# Side-chain substitutions in an antibody Fv against a MIP18 family-like protein

The target is a MIP18 family-like domain-containing protein from Planctomycetota, possibly just one domain of it.

Target sequence: MSDETTPQADPTTTPEATQGPDQEDILTALKAVKDPEIGVNIVDLGLIYAVQTREGEVDVEMTLTTPACPAGPQILGEATQVIESLQGVSKANVKLVMSPPWSPDRMSEDARDELGMF

Starting Fv (VH and VL): VH: QVQLPESGPRLVKPSETLSLTCSVSGESISSGGYSWTWIRQHPGKGLEWIGNILRYGITRYSPSLKTRLTISIDTSKNQFYLRLNSATAADTAVYYCARDSWKLDDDGYPHLVIAVWGQGTTVTVSS VL: DIVMTQSPLSLPVTPGEPASISCRSSQSLVDTAGYNKLDWYLQKPGQSPQLLIYLVSNRFSGVPDRFSGSGSGTYFTLKISRVEAEDVGVYYCMQDLQIPYTFGQGTKVEIK

Co-folded model of the target and the binder:
């Protein structure tokens, strides 16, 4: 996961303006979205590659466990709606990326435990 | 075939709550990737998007209605609901439930598609 | 809110002839990826709306190829190359760039 946002403003030094969720709020919200075949949320599966915020907009790059996942459009659509439901978000741009390829090594320890993997 | 019949009272008095049910048949509302939508059509006018809900209960509301609006879902009954408090004559409309789905464009972004609609139910707000 | 304005509001047509409906938005409908978030719906008499075209120009499944869409930014057009009797009804454009999603006021197409 890339944390390469350019946080040009520290909330403690920025004049009061539009407040929106930070990257951790967005990742927490995305845990509501599950891969329907695996039954594990997309954050714990390691599908979220990048999250950036800018002026009420949120950009997300994410992948799928397989390139031809038939549930892909629905997963990205659910992710979009989840982020757009957050206070301060007017637009979410959730993009499917195929590079780098997903691998099971990206799953969280909790996801591996849930799936019974060693 | 997915069908989305709407039901509820046809006449609502001003200041009372407008309540509608959408009963989904032909598929489980627990299926991933859909959002469940309310849209209304005012007499002699165009369509107005009201809001939608994911199977997880996460909603998006039209800002103009948000303070009076509740959309909820009961996956065990395969239904989702509209409640609009403090009804006025301006709420008189044909109410549709609908199912949103998503298609990816060539760059991998999802685009909303509202391809499945209920038949609509007329609600009149009058004393 | 993004205001969607259609023209004309009433369009009497002769079967076999082309028809054209315009839709103008109060702001650009271009998203971050450069796609215009504009769809077209048809409501036939006594029926619910049905999706015709999504993302400006993509015909939805089962929509005849006499329907086409074009445009960008703030101005969009739906064309019917050869109007048939079954094409009567009210046509709506809709933006889904941002909530609330908004529709045009409708264009009533009828056979004269």

The site spans a helical face from P73 to S85, a neighboring patch at A32 to K34, and strand residues including K91 and N93 to L96. Numbering is sequential along each chain, rather than by an antibody scheme. Residues labeled VH or VL belong to the binder, and all others to the target.

All structures and outcomes here are computed predictions, with no experimental check. Each variant is built on and compared with the reference, the best design so far.

## VH N to L at position 52

VH N52, in CDR-H2, hydrogen-bonds to Q81. With leucine there, predicted affinity decreases sharply, and the complex cannot be modelled reliably. Leucine is similar in size but has no polar group, so losing that bond is a plausible cause.

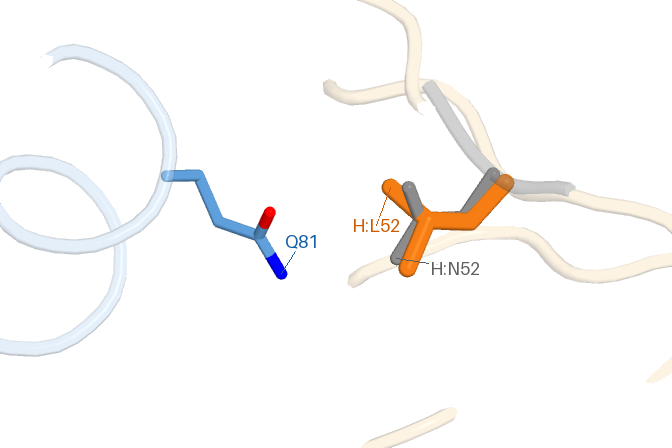
VH N to L at position 52 beside Q81, with the old side chain gray, the new one orange and target residues blue. Throughout, dashed lines are the polar contacts of just the one model drawn; the discussion ignores those that don't recur across predictions.

## VH N to E at position 52

This variant replaces the same partner of Q81 with a longer, charged side chain. The modelled interaction gets weaker. VH E52 finds no consistent partner, and VH I58 and VH R60 lose their packing on V82 and Q81, although VH R55 gains a salt bridge to E78 and VH W102 reaches Q81. Polarity alone seems insufficient: asparagine's short, neutral amide probably matters.

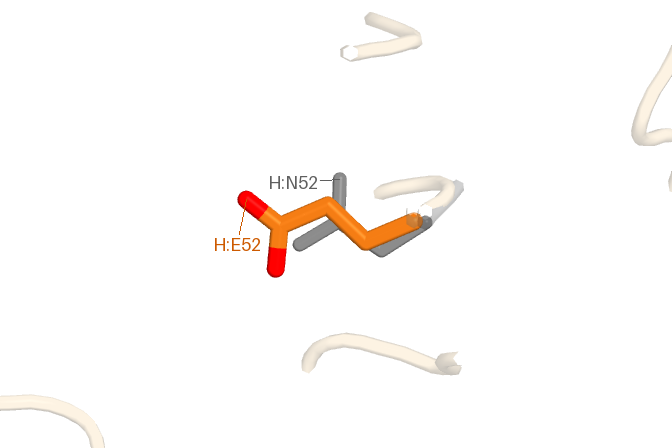
VH N to E at position 52, with the old binder overlaid on the new pose and no target residue near enough to draw.

## VH L to R at position 54 and D to Y at position 107

VH L54 packs against E78 and Q81, while VH D107, in CDR-H3, only grazes K95 and L96. The pair is strongly disfavored by the calculation, and no dependable binding mode emerges. Arginine may crowd the helix, but the two effects cannot be separated.

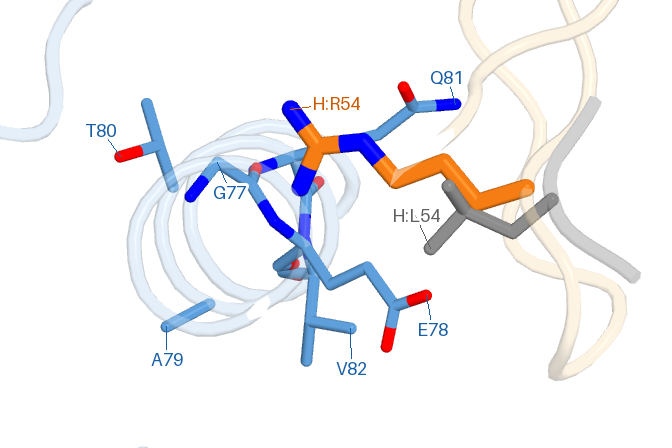
VH L to R at position 54, overlaid on the earlier design's pose, with target residues G77 to V82.

## VH L to Y at position 54

Here the leucine lying on E78 and Q81 is changed alone. Predicted affinity is lower. Tyrosine keeps only the Q81 contact, and the bond from VH N52 and packing from VH R60 to that glutamine disappear. VH I58 slides from V82 to S85, VH Y56 reaches V82, and VH R55 pairs with E78. The larger ring appears to shift CDR-H2 along the helix.

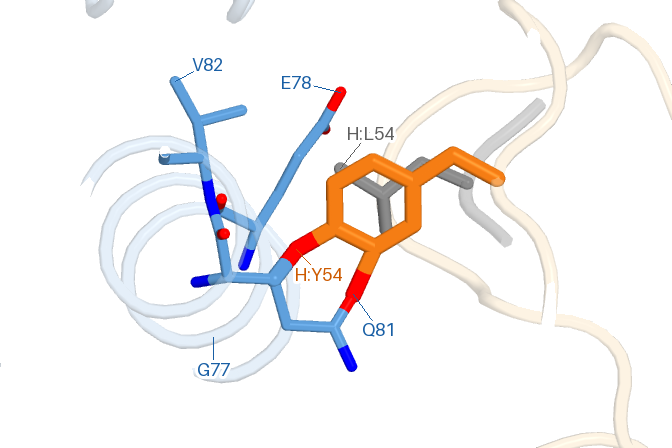
VH L to Y at position 54, with G77, E78, Q81 and V82.

## VH Y to M at position 56

VH Y56 packs on A32, V33 and E78, and hydrogen-bonds to E78 and the K34 backbone. With methionine, predicted affinity increases, and this variant becomes the reference.

VH M56 itself touches only A32, but VH R55 now forms a salt bridge with E78, and VH W102 makes a backbone hydrogen bond to Q74. A flexible side chain may let the loops settle better. The salt bridge is unlikely to be the whole explanation, since it also appears in disfavored variants.

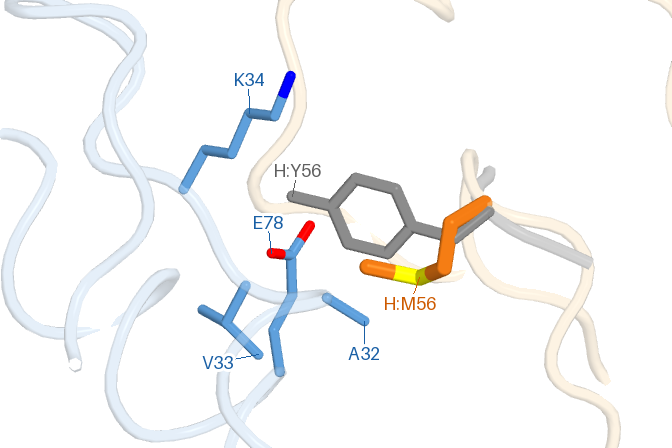
VH Y to M at position 56, with A32, V33, K34 and E78.

## VH W to F at position 102

VH W102, in CDR-H3, rests on P73, Q74 and G77 and has that backbone bond to Q74. Phenylalanine is favored by the calculation and is carried forward.

It keeps these contacts and adds packing on Q81. VH S35 and VH R60 also gain hydrogen bonds to Q81, while VH L54 leaves E78. Glycine's lack of a side chain leaves a flat spot on the helix at G77, and the smaller ring probably fits it more snugly.

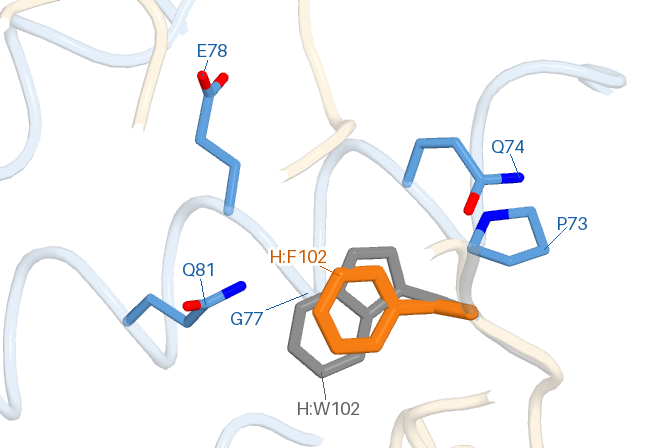
VH W to F at position 102, with P73, Q74, G77, E78 and Q81.

## VH R to K at position 60

VH R60 packs on and hydrogen-bonds to Q81, and forms a salt bridge with E84. Lysine leaves predicted affinity about the same, so the reference keeps arginine. The packing and salt bridge survive, the Q81 bonds from this position and VH S35 go, and VH L104 picks up L96. A long, positive side chain seems to be enough here.

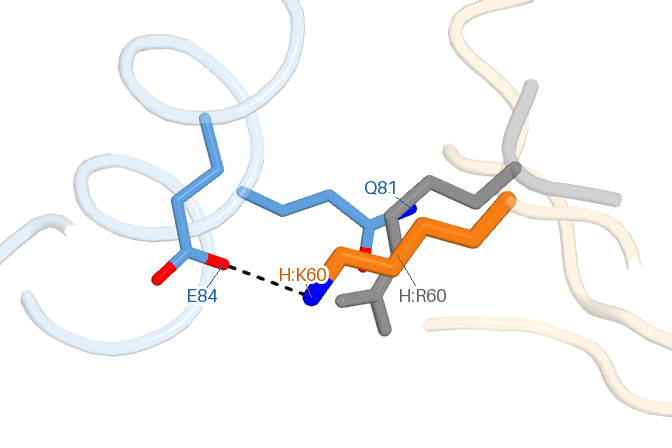
VH R to K at position 60, with Q81 and E84.

## VH L to I at position 104 and Y to K at position 109

VH L104 sits against P73 and L76, and VH Y109 lies along N93, V94 and K95. The modelled interaction gets much weaker, leaving no trustworthy pose to inspect. Lysine would remove a broad ring and bring positive charge near K95, while isoleucine's branching could spoil the fit on the helix. Either or both could be responsible.

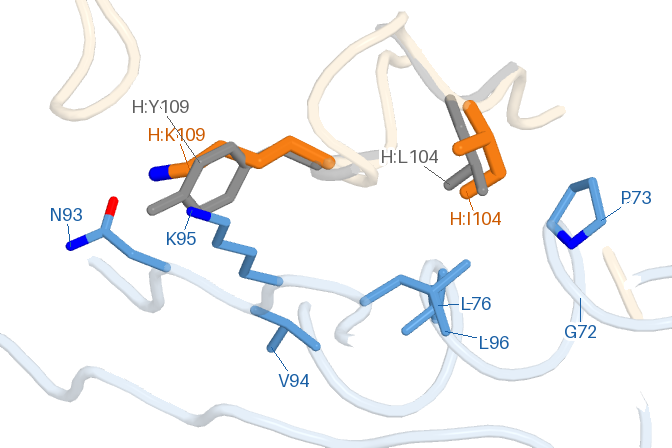
VH L to I at position 104 and Y to K at position 109, with G72, P73, L76 and N93 to L96.

## VH S to D at position 101 and VL A to S at position 33

VH S101 just brushes Q74, and VL A33, in CDR-L1, has no regular target contact. Predicted affinity is higher, and both substitutions enter the reference.

Neither new residue engages the target more than the old one. The only gain is that VL T32 packs on N93. The contacts do not really explain the result, and neither substitution can take the credit alone.

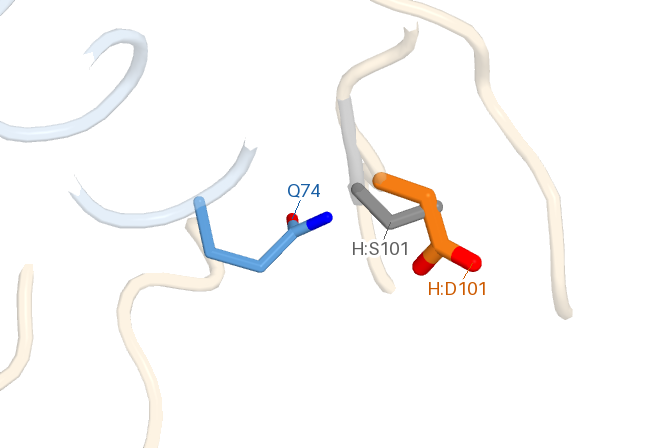
VH S to D at position 101, with Q74.

## VH F to I at position 102

VH F102 covers P73, Q74, G77 and Q81, with its backbone bonded to Q74. Isoleucine is disfavored by the calculation. It still packs on P73, Q74 and G77, but loses Q81 and the backbone bond. Together with the tryptophan comparison, this suggests that a flat ring of moderate size matters beyond hydrophobicity.

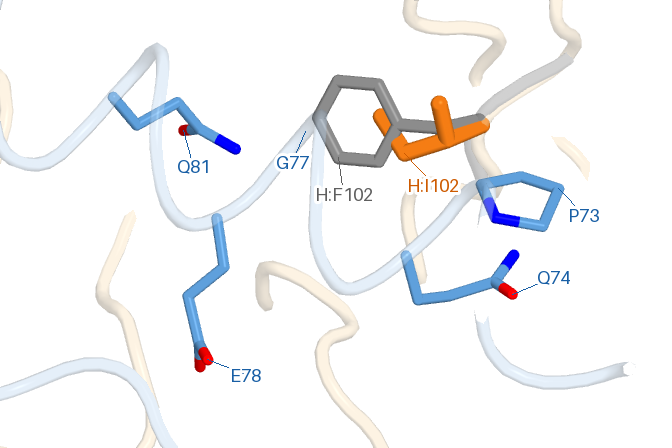
VH F to I at position 102, with P73, Q74, G77, E78 and Q81.

## VL T to H at position 32

VL T32 both packs on and hydrogen-bonds to N93. With histidine, predicted affinity is essentially unchanged, and threonine stays. The imidazole makes both kinds of contact, so this position apparently has room for a larger polar group.

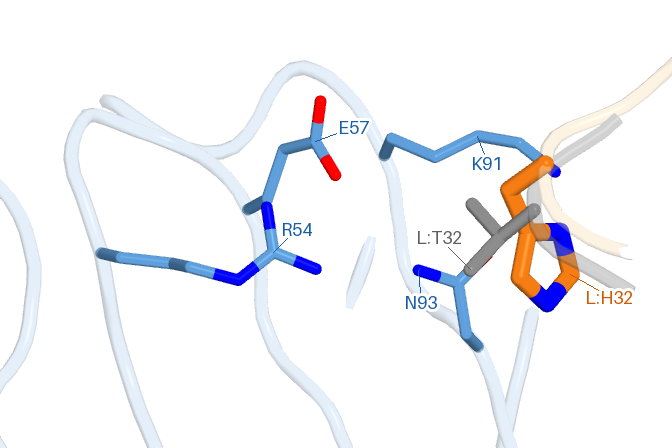
VL T to H at position 32, with R54, E57, K91 and N93.

## VH M to K at position 56 and VL T to N at position 32

In the current reference, VH M56 packs on A32 and E78, and VL T32 holds N93. Predicted affinity decreases for this pair. Lysine gives up the packing and sits near the like charge of K34. Asparagine keeps the bond to N93 but not the packing, and VH L54 regains E78. Repulsion is a reasonable suspect, though neither substitution is tested alone.

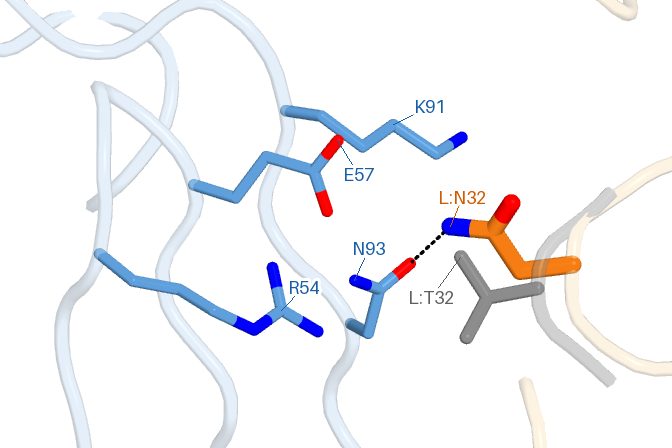
VL T to N at position 32, with R54, E57, K91 and N93.

## VH D to N at position 107

VH D107 has only glancing contact with K95 and L96. Removing its charge makes no clear difference to the modelled interaction, and the reference stands. Asparagine is equally peripheral, and a new salt bridge from VL D31 to K91 brings no net predicted benefit. The charge at this position looks dispensable.

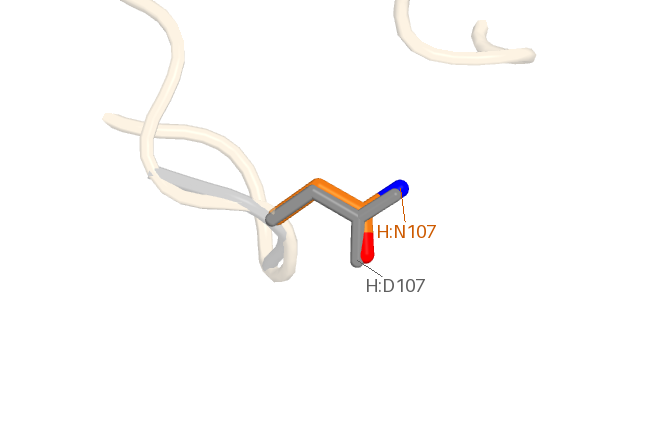
VH D to N at position 107, with no target residue close enough to show.

## VH L to F at position 54

VH L54 now packs only on Q81. With phenylalanine, the modelled interaction gets weaker. The ring still touches Q81, but VH S35 loses its bond to that residue and VL T32 its packing on N93. Since tyrosine is also disfavored, ring bulk is a likelier problem than the hydroxyl.

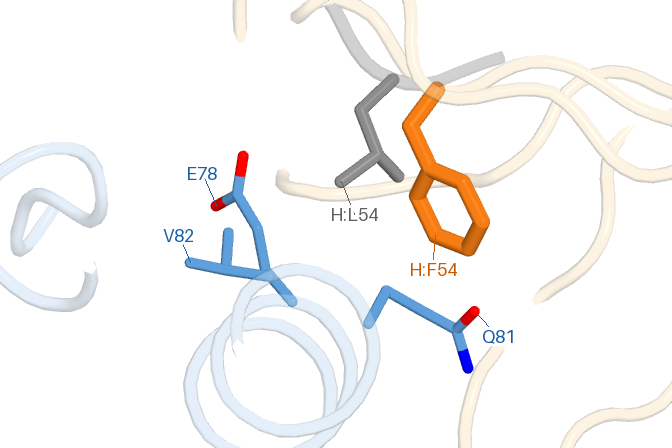
VH L to F at position 54, with E78, Q81 and V82.

## The final design

The best design carries VH Y to M at position 56, S to D at position 101 and W to F at position 102, plus VL A to S at position 33. Its predicted affinity is much higher than that of the starting Fv, and its interface is modelled with confidence.

Final Fv: VH: QVQLPESGPRLVKPSETLSLTCSVSGESISSGGYSWTWIRQHPGKGLEWIGNILRMGITRYSPSLKTRLTISIDTSKNQFYLRLNSATAADTAVYYCARDDFKLDDDGYPHLVIAVWGQGTTVTVSS VL: DIVMTQSPLSLPVTPGEPASISCRSSQSLVDTSGYNKLDWYLQKPGQSPQLLIYLVSNRFSGVPDRFSGSGSGTYFTLKISRVEAEDVGVYYCMQDLQIPYTFGQGTKVEIK

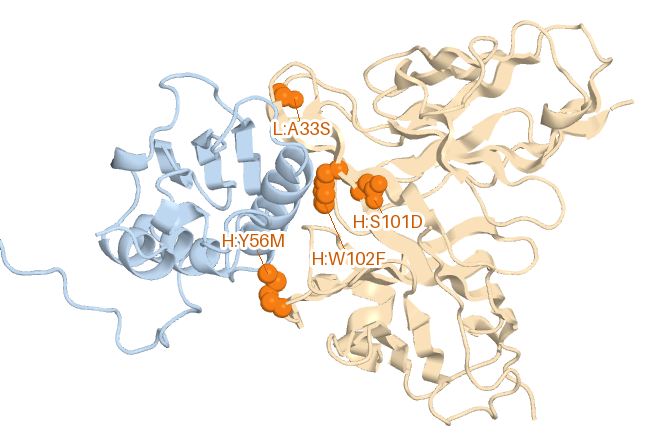
The final complex, with the target pale blue, the binder pale orange and side chains that differ from the start as orange spheres.

## What this target wants from a binder

The modelled interface centers on Q81, which hydrogen-bonds to VH S35, N52 and R60 and packs against VH L54, R60 and F102. The predictions favor a short amide at VH 52, leucine at VH 54 and phenylalanine at VH 102. Around these, they favor methionine over tyrosine at VH 56, and accept arginine or lysine at VH 60 opposite E84. VH R55 pairs with E78, though it is never varied.

CDR-H3 links helix and strand: VH L104 and P110 pack on L76, VH G108 bonds backbone to backbone with L96, and VH Y109 covers N93 to K95. At VL 32, threonine and histidine serve equally against N93. VH D101 and VL S33 are supported only as a pair.

The predictions argue against leucine or glutamate at VH 52, aromatic rings at VH 54 and isoleucine at VH 102. Positive charge at VH 54, 56 or 109 is also suspect, although that evidence comes only from paired substitutions.